# Mutational analysis of a minibinder against a mycobacterial DUF5753 protein

The target was a DUF5753 domain-containing protein from Mycobacterium.

Target sequence: MNTLTAQQLVNAITDAGLPVPGSHDVSGLRCPQVGCLDDIESDTISVMTFPSTGRAELYAGSIPDMFQIANVVVRFDASVPPGNRRSYETVLARTLE

Starting binder sequence: MTEEEKLMKEMAERIGKRVTGYYDRVIKRLKEKGMNKLAEQLEKNLNKHLEKVEELRKNFEQVYKENEKYLDIADIYEDKLN

All structures and binding outcomes described here were predicted computationally, not measured.

## 1. L71V

When L71V was modeled, the complex was destabilized relative to the starting design. In binder helix 3, L71 lay against target G54, E57 and L58, whereas valine reached only G54. The shorter side chain probably left this patch of the target helix poorly covered, and leucine was retained.

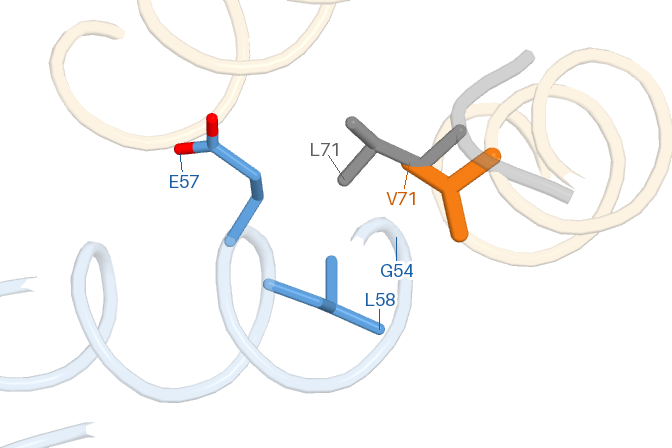
L71V beside target G54, E57 and L58, with the old side chain in gray, the new one in orange and target residues in blue. The close-ups each come from a single predicted structure, whose polar contacts are dashed; some don't hold up in repeat predictions, and the text doesn't count them.

## 2. R18N/Y22F/Y77F

The R18N/Y22F/Y77F variant was predicted to be a far weaker binder than the starting design and was discarded. In binder helix 1, R18 had formed a salt bridge with target E57, touched A60, and hydrogen-bonded to Q68 and the M66 backbone. Binder Y22 had covered target T53, G54 and E57, while binder Y77 had no consistent contact. The variant could not be placed reliably, and the mutations' effects could not be separated.

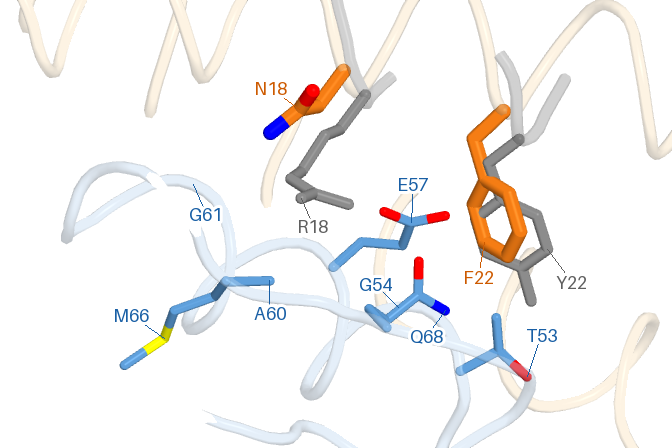
R18N/Y22F superimposed on the earlier pose, near target T53, G54, E57, A60, M66 and Q68.

## 3. R18H

With R18H alone, the binder was expected to bind far less avidly than the starting design, which was kept. No dependable binding arrangement emerged. In this background, the shorter, mostly neutral histidine apparently could not replace arginine's polar links to target E57, M66 and Q68.

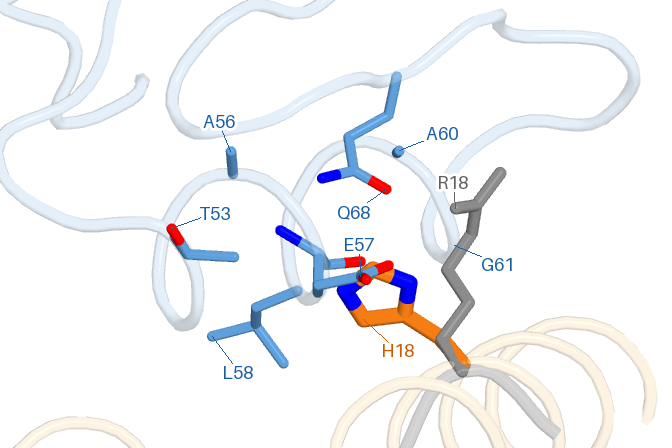
R18H superimposed on the earlier pose, near target E57, A60, G61 and Q68.

## 4. R25N

For R25N, predicted affinity was lower than for the starting design. R25 in binder helix 1 had formed a salt bridge with target E57, while asparagine made no lasting contact. Arginine was retained, its length and charge probably both suiting this acidic partner.

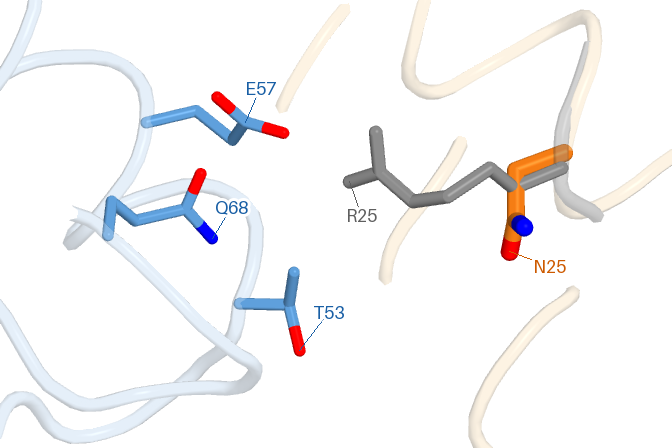
R25N with target T53, E57 and Q68.

## 5. M11K/Y22F

When M11K/Y22F was applied, predicted binding went up, making this the best design so far. Both positions lie in binder helix 1. K11 rested against target S62 as methionine had, and F22 kept target T53 and G54 but no longer contacted E57. These contacts did not explain the gain, and neither mutation could be credited alone.

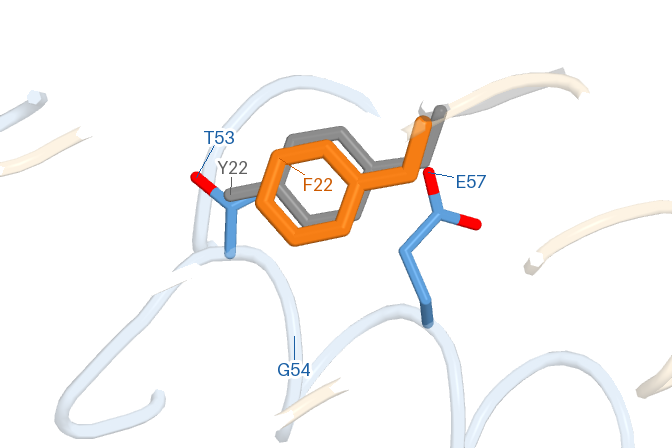
Y22F with target T53, G54 and E57.

## 6. D72N

Modeling D72N destabilized the complex relative to the best design so far. D72 in binder helix 3 had formed a salt bridge with target R55, which asparagine only grazed. Because the two side chains are similar in size, the lost negative charge was the likely cause. Aspartate was kept.

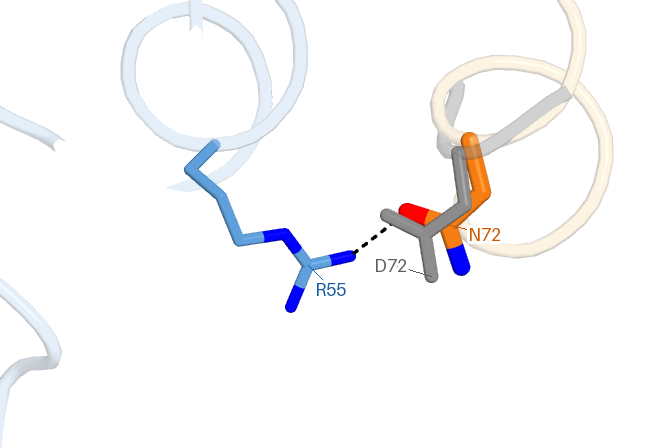
D72N with target R55.

## 7. R18N/E78N

Set against the best design so far, R18N/E78N was a far weaker predicted binder and was dropped. Binder R18 had engaged target E57, A60 and Q68, and E78 in binder helix 3 had hydrogen-bonded to target T53. Shortening both side chains may have loosened both helices from the target, although the variant's placement was too uncertain to tell.

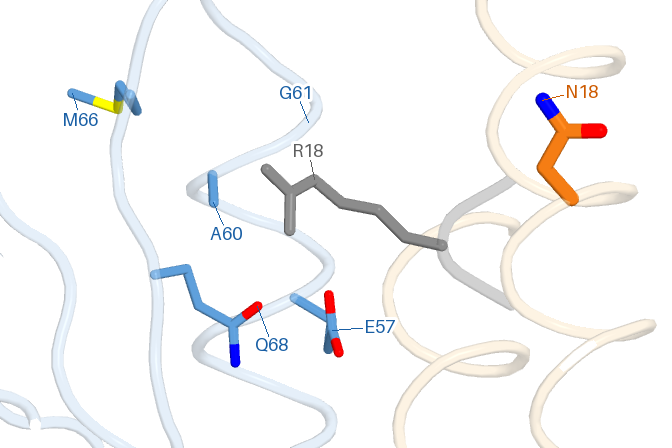
R18N overlaid on the earlier pose, near target E57, A60 and Q68.

## 8. R18N/D72E/D75F

With R18N/D72E/D75F, the binder was expected to bind far less avidly, and the mutations were discarded. No reliable complex was obtained. Besides replacing R18, the variant lengthened the partner of target R55 and removed binder D75, which had hydrogen-bonded to target S52 and the G54 backbone. A phenylalanine side chain cannot make those bonds, but its share of the loss was unresolved.

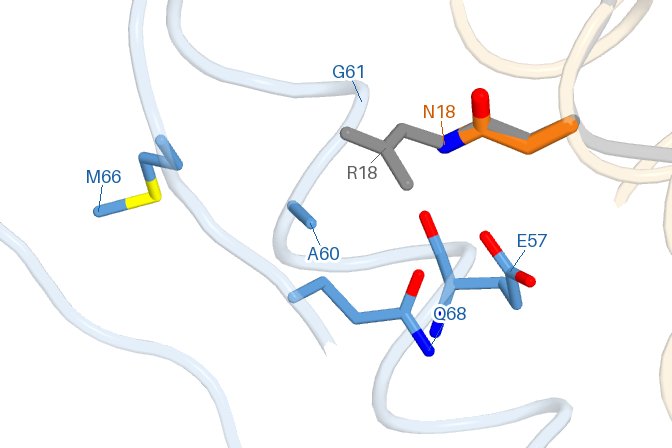
R18N laid onto the earlier pose, beside target E57, A60, G61, M66 and Q68.

## 9. K11S

For K11S, computed affinity was similar to that of the best design so far, and lysine stayed. Serine preserved the contact with target S62, suggesting that neither length nor positive charge was essential at binder position 11.

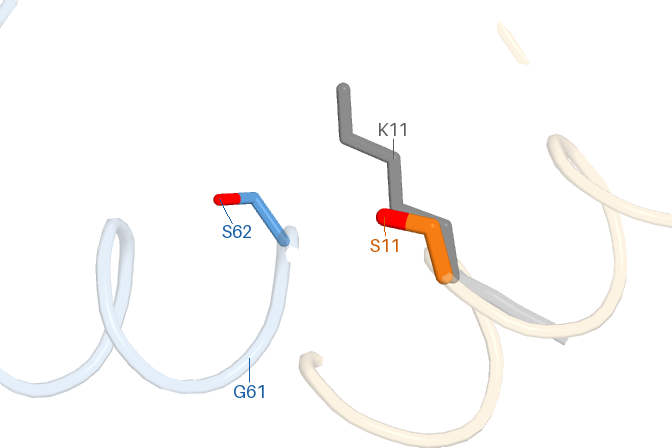
K11S with target G61 and S62.

## 10. E68M/E78K

When E68M/E78K was applied, predicted binding fell sharply, and both glutamates were kept. E68 in binder helix 3 had formed a salt bridge with target R55 and lain against L58, while binder E78 had hydrogen-bonded to target T53. The variant had no well-defined placement. Removing one negative charge and reversing another may have made this helix less compatible with the surface around target R55.

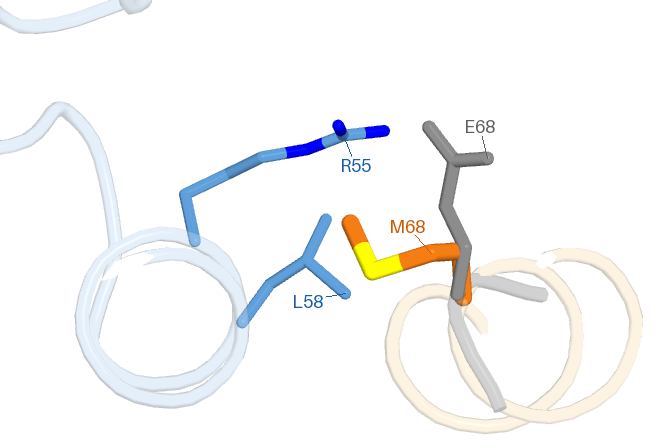
E68M overlaid on the earlier pose, near target R55 and L58.

## 11. I15V

When I15V was modeled, the complex was stabilized, and the mutation joined M11K/Y22F in the best design so far. In binder helix 1, valine contacted target L58 and G61 just as isoleucine had. The smaller side chain may have fitted more comfortably, but the contacts themselves offered no explanation.

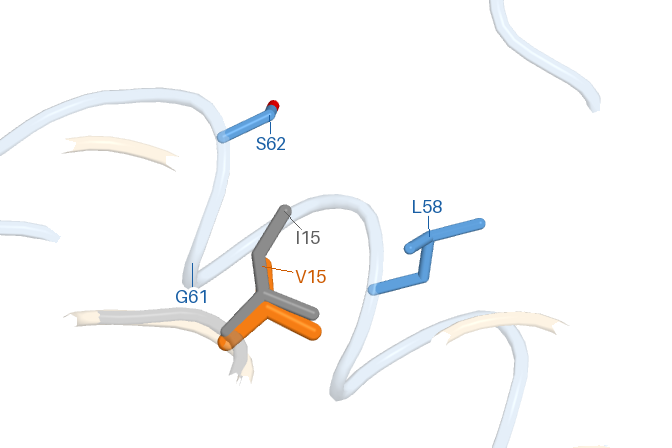
I15V with target L58, G61 and S62.

## 12. R18H

The R18H variant, now carrying M11K/I15V/Y22F, was a far weaker predicted binder than the best design so far and was not adopted. Histidine touched and hydrogen-bonded to target E57, but the salt bridge and the contacts with target A60 and Q68 disappeared. Those losses apparently went uncompensated in this background.

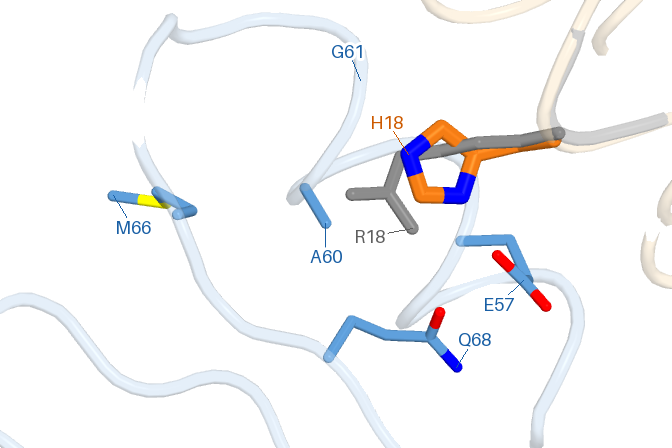
R18H with target E57, A60 and Q68.

## 13. N82Q

With N82Q, the binder was expected to bind more avidly and became the best design so far. This C-terminal binder residue only brushed target M1, whether as asparagine or as the longer glutamine, so the contacts did not account for the improvement.

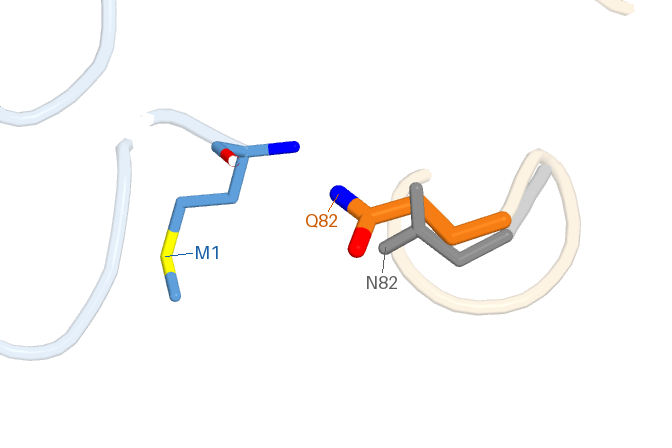
N82Q with target M1.

## 14. E68A/Q82N

For E68A/Q82N, predicted affinity was lower, and the variant was set aside. Binder A68 still touched target L58 but lost the salt bridge to R55, while binder position 82 remained marginally in contact with target M1. The lost charge pair plausibly contributed, although Q82N also reversed a favorable mutation.

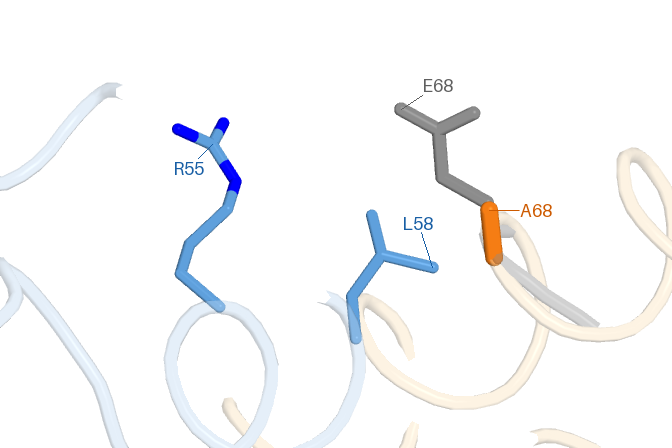
E68A with target R55 and L58.

## 15. K9A/R18H/Q62M

When K9A/R18H/Q62M was applied, predicted binding went down, leaving the best design so far unchanged. Binder positions 9 and 62 had no persistent target contact before or after. H18 hydrogen-bonded to target E57 and lay against E57, A60 and G61, and binder Y64 gained a hydrogen bond to target S62. Arginine's salt bridge and its bond to target Q68 were lost, which may have contributed to the decline.

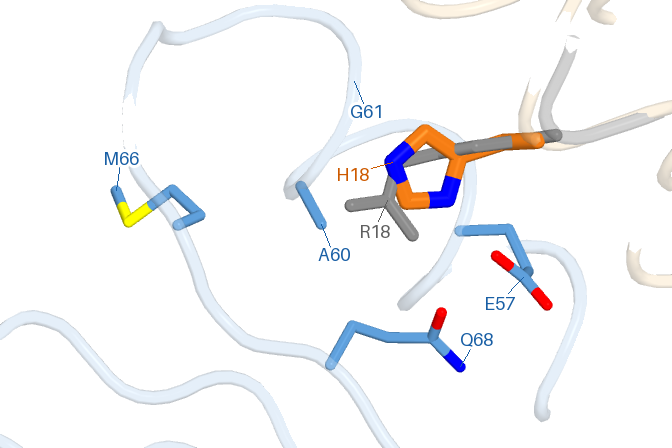
R18H with target E57, A60, G61 and Q68.

## 16. R18H/L46Y/Y70F

When R18H/L46Y/Y70F was modeled, the complex was stabilized, and all three mutations were carried forward. As in the preceding variant, H18 hydrogen-bonded to target E57 and contacted A60 and G61, and binder Y64 gained its bond to target S62. Binder D75 lost a hydrogen bond to the target T53 backbone.

Binder positions 46 (helix 2) and 70 (helix 3) made no consistent target contact before or after, so the contacts did not explain why this histidine variant fared better. L46Y and Y70F may have adjusted the binder's own helix packing, but neither was tested alone.

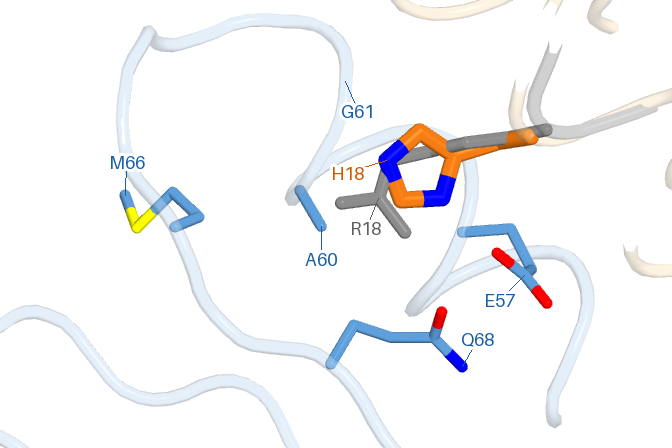
R18H beside target E57, A60, G61, M66 and Q68.

## 17. K11L/L71E

Set against the best design so far, K11L/L71E was predicted to be a far weaker binder and was rejected. Its position on the target was uncertain. Binder K11 had touched target S62, and binder L71 had covered target G54, E57 and L58. Glutamate would replace that hydrophobic contact with a negative charge beside target E57, a plausible penalty that was not separated from K11L.

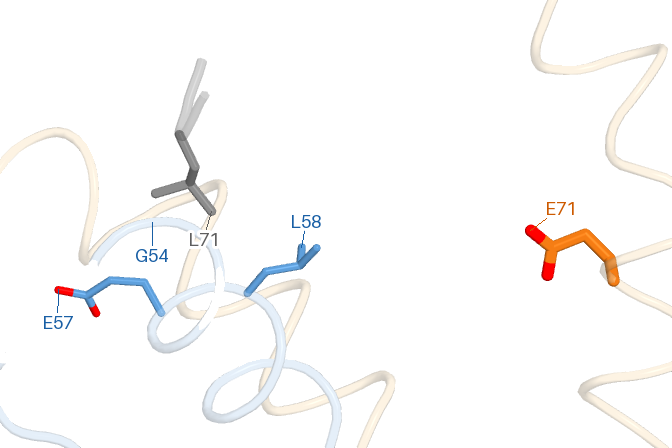
L71E superimposed on the earlier pose, near target G54, E57 and L58.

## Final design and interface preferences

The best design overall was variant 16, carrying M11K/I15V/R18H/Y22F/L46Y/Y70F/N82Q. It was predicted to bind far better than the starting design, with a confidently modeled interface.

Final binder sequence: MTEEEKLMKEKAERVGKHVTGFYDRVIKRLKEKGMNKLAEQLEKNYNKHLEKVEELRKNFEQVYKENEKFLDIADIYEDKLQ

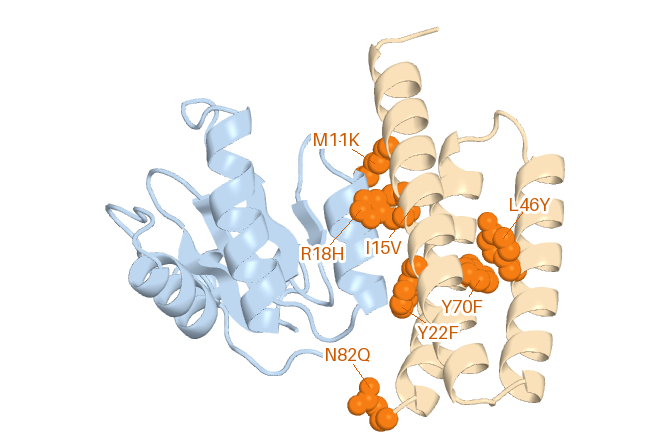
The final complex, with the target in pale blue, the binder in pale orange and side chains that differ from the start as orange spheres.

The predictions favored binder helices 1 and 3 covering the target helix from T53 to S62 with a nonpolar center: valine at 15, an aromatic ring at 22 and leucine at 71. Around it they favored complementary charges, with binder R25 facing target E57, and binder D72 and probably E68 facing target R55. Binder R14, Y64, D75 and E78 supplied hydrogen bonds near the ends of that helix, although none was mutated alone. Binder position 11 accepted lysine or serine.

Binder position 18 depended on context. Arginine and histidine both engaged target E57, but histidine was favored only alongside L46Y/Y70F, and every combination containing R18N fared far worse. The predictions also argued against shortening L71, neutralizing R25 or D72 and, less directly, placing an acid at 71 or removing those at 68, 75 and 78.